The binder covers a patch of helices and loops, with a short stretch of strand, on a ParB/Sulfiredoxin domain-containing protein from Actinomycetes. This surface mixes aromatic and aliphatic side chains with acidic and basic ones. All structures and outcomes here come from computational prediction rather than measurement, so real binding may differ.

Target sequence: MTWEELVAANPEVIRRTLPLVPWRIELLWRLDLPVRRVAVRELEWLFDLPLWQRDGVRFQVSPRQVRTNPERFPDHYRRVMESDLEYPIHLVEHNGRLVVLDGFHRLLKASVLGLAEIDAMVLSQADLRSVCADGR

Starting binder, a nanobody: EVQLVESGGGLVQAGGSLRLSCAASGSISRFYLQRWYRQAPGKQRELVASITLGGRTKYVDSVKGRFTISRDNAENTLYLQMNSLKPEDTAVYYCWDALDGPFDLYYWGQGTQVTVSS

Predicted complex (target, then binder):
Amino acid sequence: MTWEELVAANPEVIRRTLPLVPWRIELLWRLDLPVRRVAVRELEWLFDLPLWQRDGVRFQVSPRQVRTNPERFPDHYRRVMESDLEYPIHLVEHNGRLVVLDGFHRLLKASVLGLAEIDAMVLSQADLRSVCADGR
Amino acid sequence: EVQLVESGGGLVQAGGSLRLSCAASGSISRFYLQRWYRQAPGKQRELVASITLGGRTKYVDSVKGRFTISRDNAENTLYLQMNSLKPEDTAVYYCWDALDGPFDLYYWGQGTQVTVSS
């Protein structure tokens, strides 16, 4: 599934919440932005988004379901715990709130570990445009 | 579309070595987690090794000290170096690559056969 196809298939709740533009993760990771401490609780509302697949079907599982029921989602939980918190997550302000561009597994790991804060880089809208494919 | 193609399998005597490669048709710097799996005849596919974008590795106990997972971002290639091979390592080996964007995307390779004779 391409990025464009995934964007078009998104449930309305995800489309309203996330800036679904074709940003490139390799460009995100090259950004030289200040690392900030962000409260995990400020981002936990995003855990209700049905971001993750089940049995090959997209948009079936939320991060909150995985946190609450790790035994029901053992592969999801393993992938969360295998994520690497030494790399800051990437956030952007969208509709007056911070949302996650990159690092939902890392964010959930921080929550599972009971950390109050997570390291993040916060993009401006100009930063977000700079990491998108040309023609956007 | 990302396509993953494994190579480097074959027939080898017990105690021998093989190096598996998994070439990606896109940039693998998008992947936060990469794994090798294997599936022996009549058995379920099992995890062998994993590597994070930051280079942290994990291995199933049966291969620790014998297998090494690594990657080369410039060549868009994931590797599995397999040393001190045993007949029980005989399987089809698959690479698996995943993203940590807002979505849960992952890709499977087509598999490469490894046969270890006693």

Residues are numbered sequentially along each chain, not by an antibody scheme. Each trial edits the baseline, meaning the best binder so far, and is compared with it.

## Trial 1: Gly54 to Leu

If Gly54 in the binder's CDR2 were changed to Leu, would binding suffer?

Result: Yes, predicted binding suffers badly. Gly54 only grazes the target's Asp84 and Tyr87, and with Leu the binder has no reliable placement. The spot may lack room for a side chain, or the loop may need glycine's flexibility.

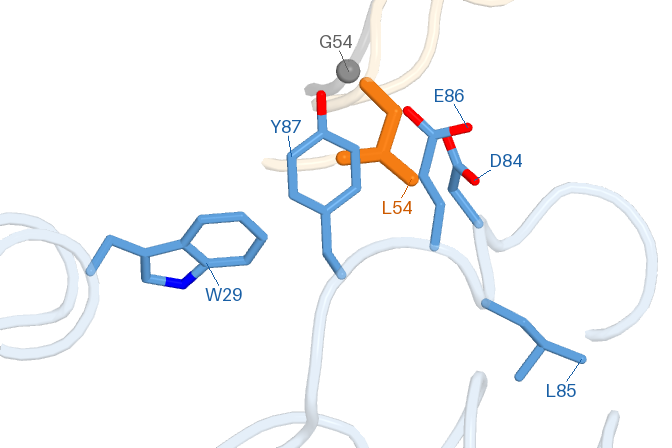
Gly54 to Leu, overlaid on the baseline pose near target Asp84 and Tyr87, with the old side chain gray, the new one orange and target residues blue. Dashes in these pictures mark polar contacts in a single prediction; the text follows the consensus of the predictions, so the two can differ.

## Trial 2: Asp100 to Leu

Is changing Asp100 to Leu in CDR3 worth it?

Result: Probably not; binding is predicted to fall steeply. Asp100 forms a salt bridge with the target's Arg106 and hydrogen bonds with His105 and the backbone from Gly103 to His105. Leu has neither charge nor side-chain hydrogen-bond acceptors, which probably explains why no convincing complex emerges.

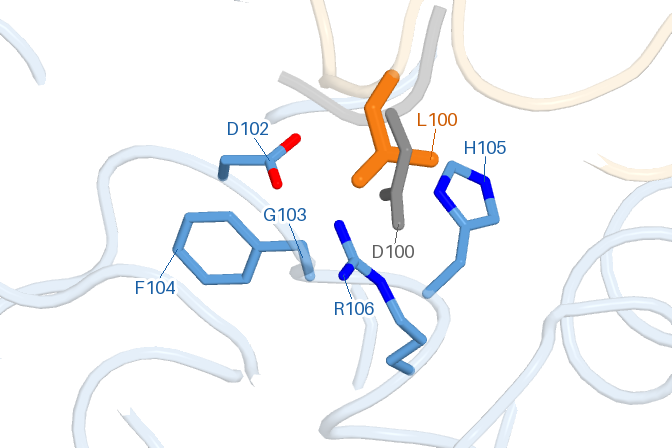
Asp100 to Leu, overlaid on the baseline pose beside target Asp102 through Arg106.

## Trial 3: Leu53 to Ile

Should Leu53 to Ile, in CDR2, go into an affinity-maturation round?

Result: No; it seems to undermine predicted binding severely. Leu53 rests against the target's Trp29, while the Ile variant cannot be placed with confidence. Ile is similarly hydrophobic but branches nearer the backbone, so shape may be the difficulty.

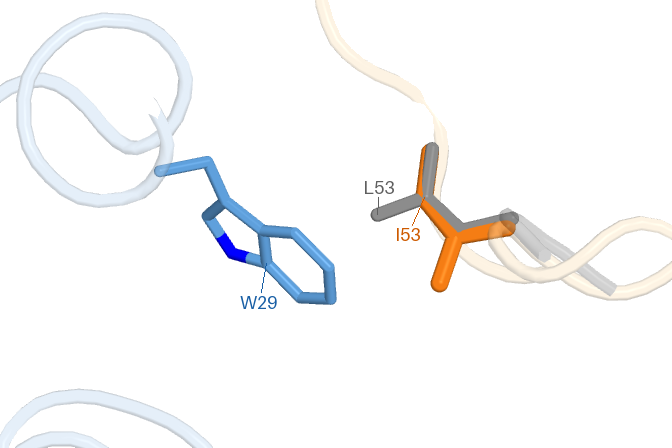
Leu53 to Ile, overlaid on the baseline pose next to target Trp29.

## Trial 4: Phe103 to Ser

Would swapping the baseline for the CDR3 variant Phe103 to Ser improve our hit?

Result: No, it is a large predicted setback. The Phe ring nestles among the target's Trp3, Leu6, Asn10, Leu20 and Phe59. Small, polar Ser presumably cannot fill this mostly hydrophobic pocket, and the binding geometry becomes uncertain.

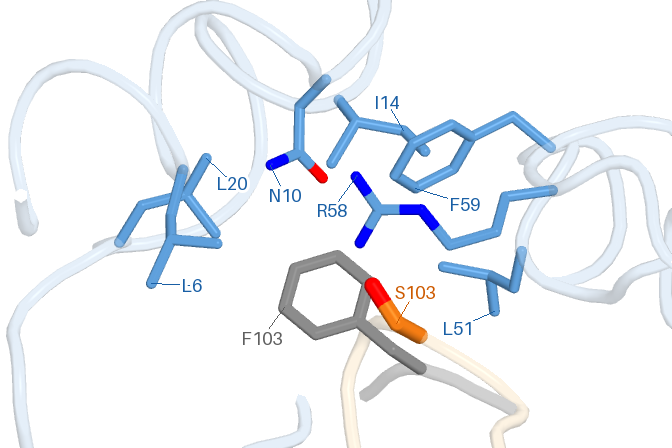
Phe103 to Ser, with target residues including Leu6, Asn10, Leu20 and Phe59.

## Trial 5: Gly54 to Glu

Would you expect Gly54 to Glu to loosen the binder's hold?

Result: Yes, the predicted hold loosens greatly. The light touch on the target's Asp84 and Tyr87 again gives way to an unreliable pose. Nearby Asp84 could repel Glu, but Leu fares poorly too, so bulk or lost flexibility is the likelier common cause.

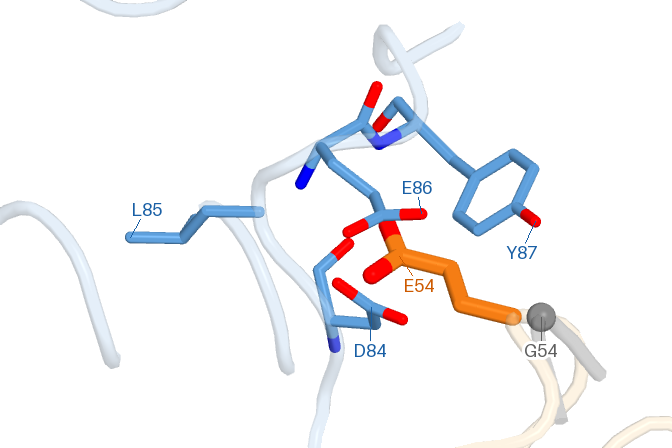
Gly54 to Glu, overlaid on the baseline pose beside target Asp84 through Tyr87.

## Trial 6: Tyr106 to Gly

If Tyr106 in CDR3 became Gly, would binding suffer?

Result: Yes, it is expected to suffer heavily. Tyr106 lies against the target's Gln53 and hydrogen-bonds to it. Gly leaves no side chain for polar contacts and may slacken the loop, and the model finds no dependable pose.

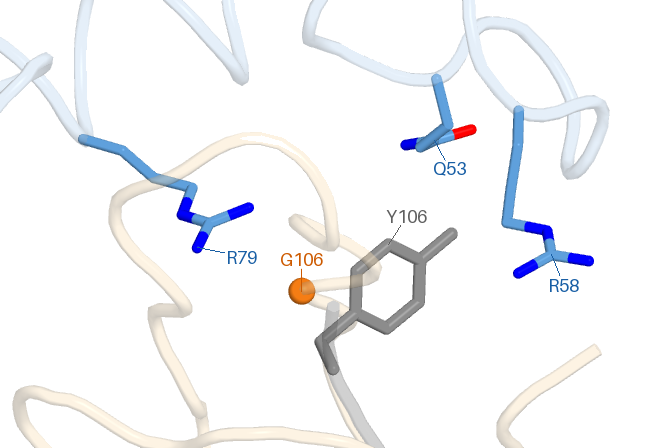
Tyr106 to Gly, with target Gln53, Arg58 and Arg79.

## Trial 7: Tyr106 to Glu

How about Tyr106 to Glu: is that worth making?

Result: Probably, yes. A gain in binding is predicted. The position trades its contacts with the target's Gln53 for a salt bridge with Arg79, which the binder's Asp104 gives up. Elsewhere, binder Tyr32 gains a hydrogen bond to Arg79, and binder Arg30 meets the target's Trp29. Read alongside Gly, this suggests that position 106 needs a side chain able to reach a polar partner. This variant becomes the baseline.

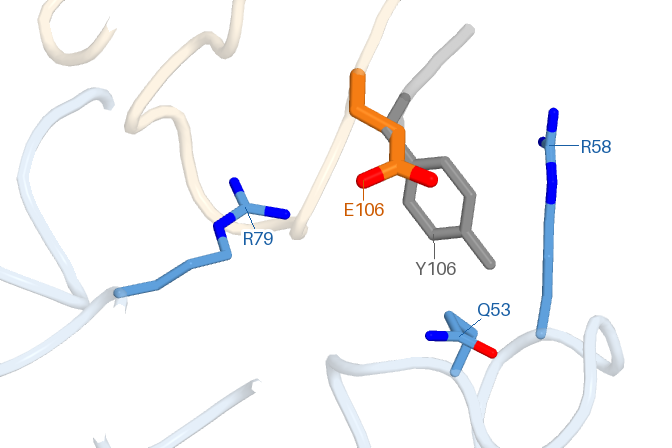
Tyr106 to Glu, with target Gln53, Arg58 and Arg79.

## Trial 8: Asp100 to Leu

With Glu106 in place, should Asp100 to Leu go into affinity maturation?

Result: No; modelled binding is far weaker. Leu touches the target's Ile25 and Asp102, but Asp's hydrogen bonds from Gly103 to Arg106 disappear, along with its salt bridge. Nonpolar contact appears to be a poor substitute for a carboxylate here.

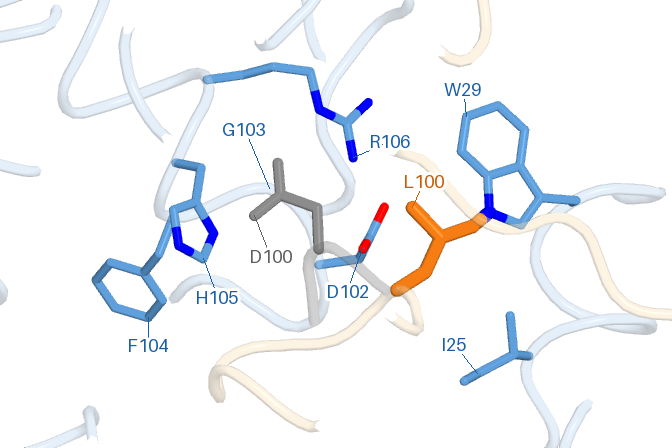
Asp100 to Leu, with target Ile25, Trp29 and Asp102 through Arg106.

## Trial 9: Trp96 to Gln

Would the variant Trp96 to Gln, at the base of CDR3, improve on the baseline?

Result: No, the prediction is a major setback. Trp96 leans against the target's Arg79, and with Gln no trustworthy pose remains. Aromatic rings pair well with arginine, but this one may also support the binder's own loop.

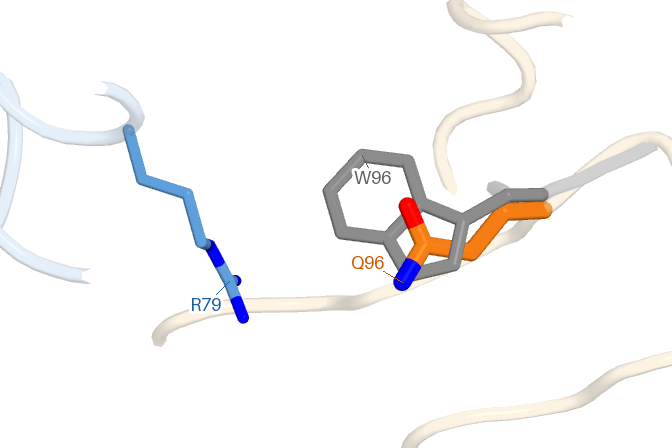
Trp96 to Gln, overlaid on the baseline pose near target Arg79.

## Trial 10: Gly54 to Glu

On the Glu106 baseline, would you expect Gly54 to Glu to loosen the hold?

Result: Yes, it loosens markedly in the prediction. Gly54 now makes a backbone hydrogen bond to the target's Asp84, whereas Glu lies against Trp29 in a shifted pose. Binder Tyr32 also leaves the target's Arg79 and Ser83 for Ile25 and Trp29. A side chain at 54 again seems hard to accommodate.

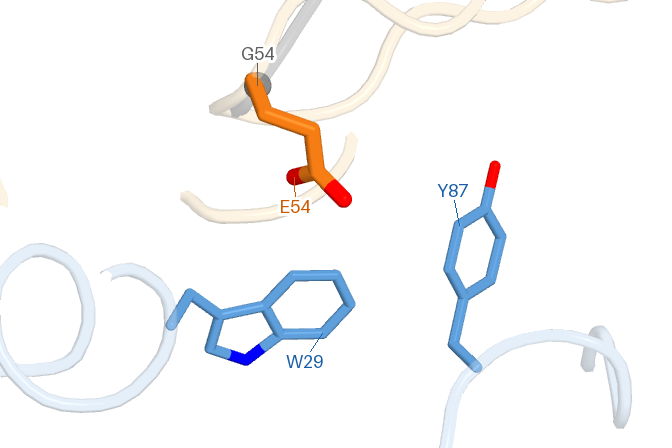
Gly54 to Glu near target Trp29 and Tyr87, with the old binder overlaid on the new pose.

## Trial 11: Asp104 to Leu

If Asp104 in CDR3 were replaced by Leu, would binding suffer?

Result: Yes, computed binding drops sharply. Asp104 touches the target's Trp52 and His76, hydrogen-bonds to the backbone of Gln53, and uses its own backbone to bond with Arg79. The Leu variant docks differently, with Leu against the target's Leu6 and Arg58. The small polar side chain probably helps position the loop.

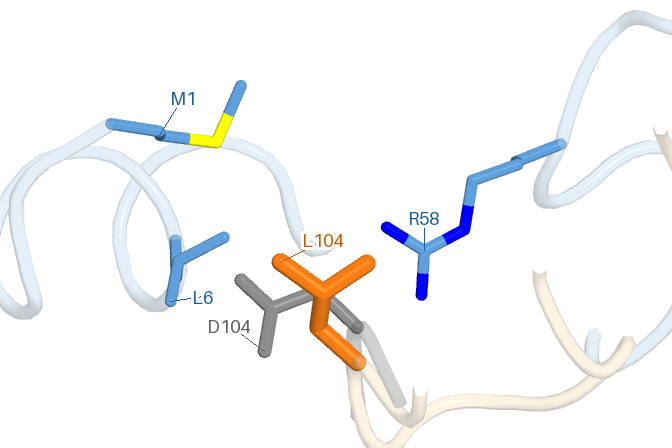
Asp104 to Leu near target Met1, Leu6 and Arg58, with the old binder overlaid on the new pose.

## Trial 12: Tyr32 to Phe

Is Tyr32 to Phe, in CDR1, worth a try?

Result: Probably not; binding is predicted to fall. Tyr32 hydrogen-bonds to the target's Arg79 and touches Ser83 and His105. Phe keeps Ser83 and meets Arg106, but lacks the hydroxyl and loses the bond. These basic surroundings seem to favor a hydrogen-bond acceptor.

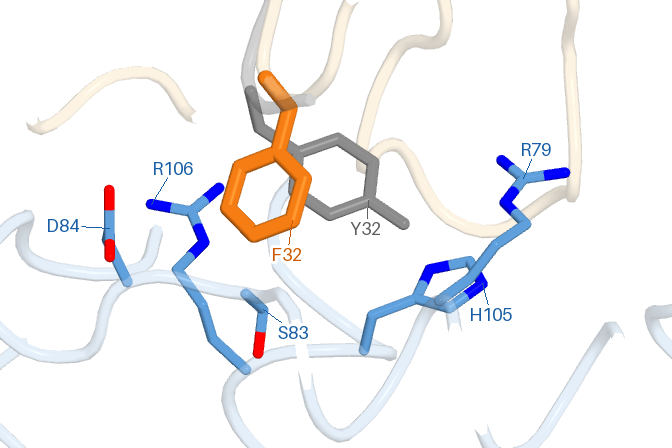
Tyr32 to Phe, with target Arg79, Ser83, Asp84, His105 and Arg106.

## Trial 13: Leu105 to Pro

Should Leu105 to Pro, in CDR3, join the maturation round?

Result: No; it seems to cut predicted binding deeply. Leu105 merely brushes the target's Arg79, and Pro makes no lasting contact. Next door, binder Asp104 loses its hydrogen bonds to the target's Gln53 and Arg79, although it regains the Arg79 salt bridge. Proline's rigid backbone may distort the loop.

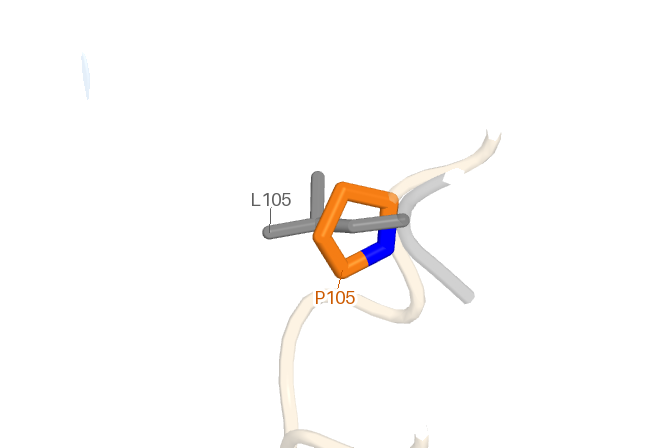
Leu105 to Pro, with no target residue close enough to be drawn.

## Trial 14: Asp104 to Tyr

Would switching to the Asp104 to Tyr variant improve our hit?

Result: No, a large setback is expected. Asp's fit among the target's Trp52, Gln53, His76 and Arg79 gives way to an uncertain pose. Tyr can form hydrogen bonds, but like Leu it is larger and uncharged, so size, charge or both may matter.

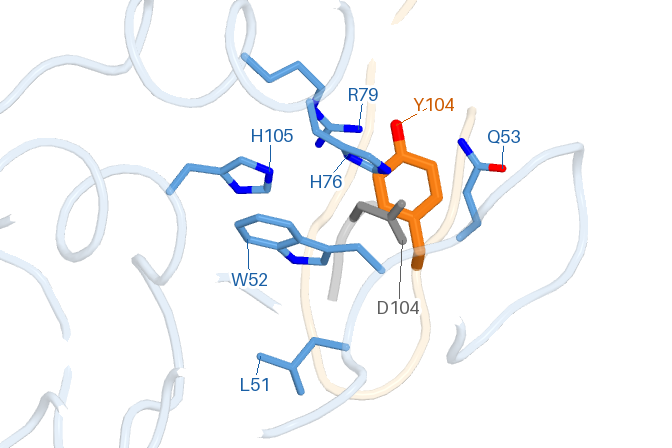
Asp104 to Tyr, overlaid on the baseline pose near target Trp52, Gln53, His76 and Arg79.

## Trial 15: Tyr32 to Arg

Would you expect Tyr32 to Arg to loosen the hold?

Result: Yes, the modelled hold is much looser. The pose shifts, and the position abandons the target's Arg79, Ser83 and His105 for Ile25. Binder Leu33 also loses the target's Glu82. Repulsion from the target's Arg79 and Arg106 is a plausible cause.

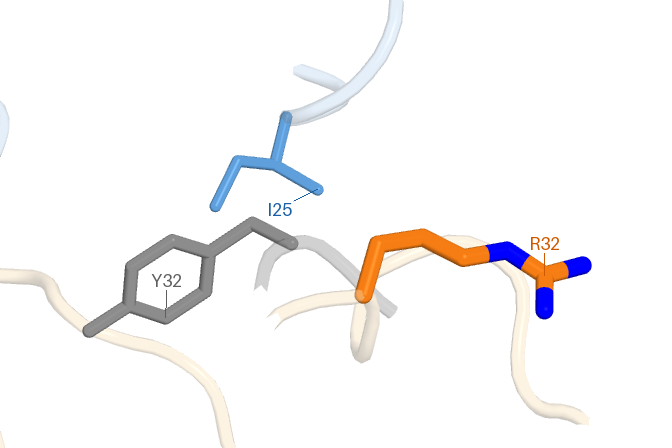
Tyr32 to Arg near target Ile25, with the old binder overlaid on the new pose.

## Trial 16: Tyr32 to Asp

If Tyr32 became Asp, would binding suffer?

Result: No, predicted binding actually improves greatly. Asp gives up Tyr's contacts with the target's Arg79, Ser83 and His105 and forms a salt bridge with Arg106. That appears to outweigh both the like charge of the target's nearby Asp102 and the loss of Arg79 contacts by binder Trp96 and Asp104. Together with Phe and Arg, this suggests a site that prefers negative charge. The edit joins Glu106 in the baseline.

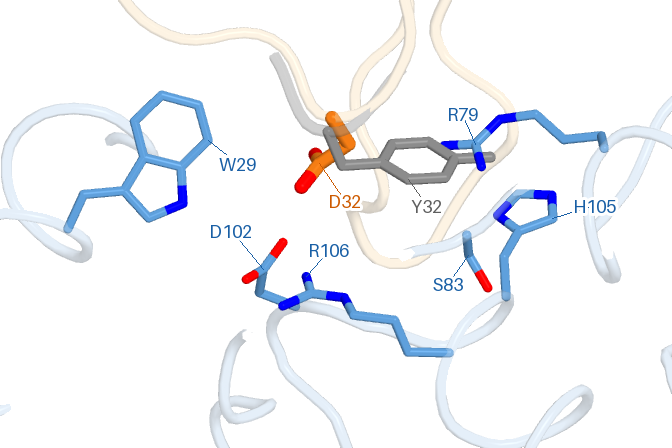
Tyr32 to Asp, with target residues including Arg79, Asp102, His105 and Arg106.

## Trial 17: Lys58 to Arg

Is Lys58 to Arg, in CDR2, worth adding?

Result: Not for binding; essentially no change is expected. Both side chains are positive and only skim the target's Glu82, so the swap probably alters little. The baseline keeps Lys58.

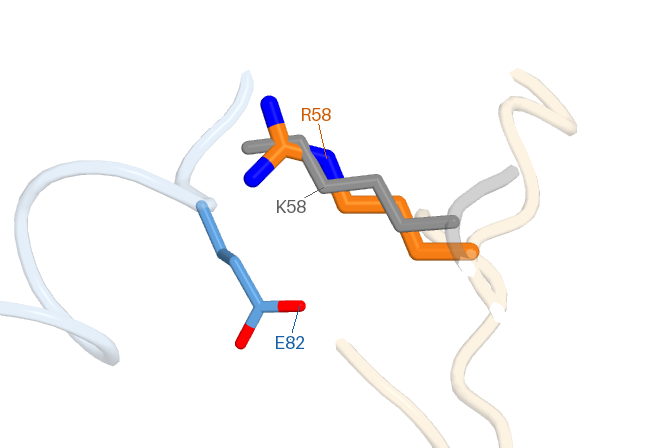
Lys58 to Arg beside target Glu82.

## What this target wants from a binder

The best design carries Tyr106 to Glu and Tyr32 to Asp. It has a confidently modelled interface and is predicted to bind far better than the starting nanobody.

Final sequence: EVQLVESGGGLVQAGGSLRLSCAASGSISRFDLQRWYRQAPGKQRELVASITLGGRTKYVDSVKGRFTISRDNAENTLYLQMNSLKPEDTAVYYCWDALDGPFDLEYWGQGTQVTVSS

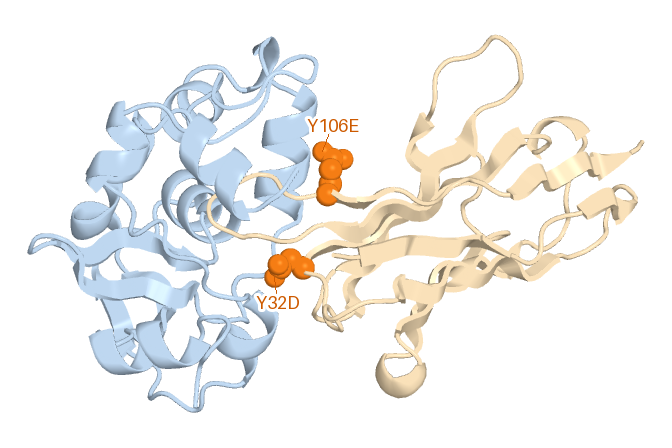
The whole final complex, with the target pale blue, the binder pale orange and side chains that differ from the start as orange spheres.

The predictions favor acidic side chains facing the target's basic residues. Binder Asp32 and Asp100 both pair with the target's Arg106, and Asp100 also hydrogen-bonds along the adjoining backbone. Small, acidic Asp104 suits the site by the target's Trp52 and Gln53. Glu is favored at binder position 106, though its salt bridge to Arg79 is not evident in the final model. Binder Arg35 and Arg56, never varied, pair with the target's Glu82 and Asp84.

The predictions also favor a large hydrophobic side chain at binder position 103, where Phe finally sits among the target's Asn10, Ile14, Leu51 and Phe59. They support keeping the binder's Leu53, now against the target's Tyr87, along with Gly54, Trp96 and Leu105, while position 58 accepts Lys or Arg. They count against added bulk at 54, Ile at 53, larger uncharged replacements for Asp100 or Asp104, Phe or Arg at 32, Pro at 105 and Gly at 106.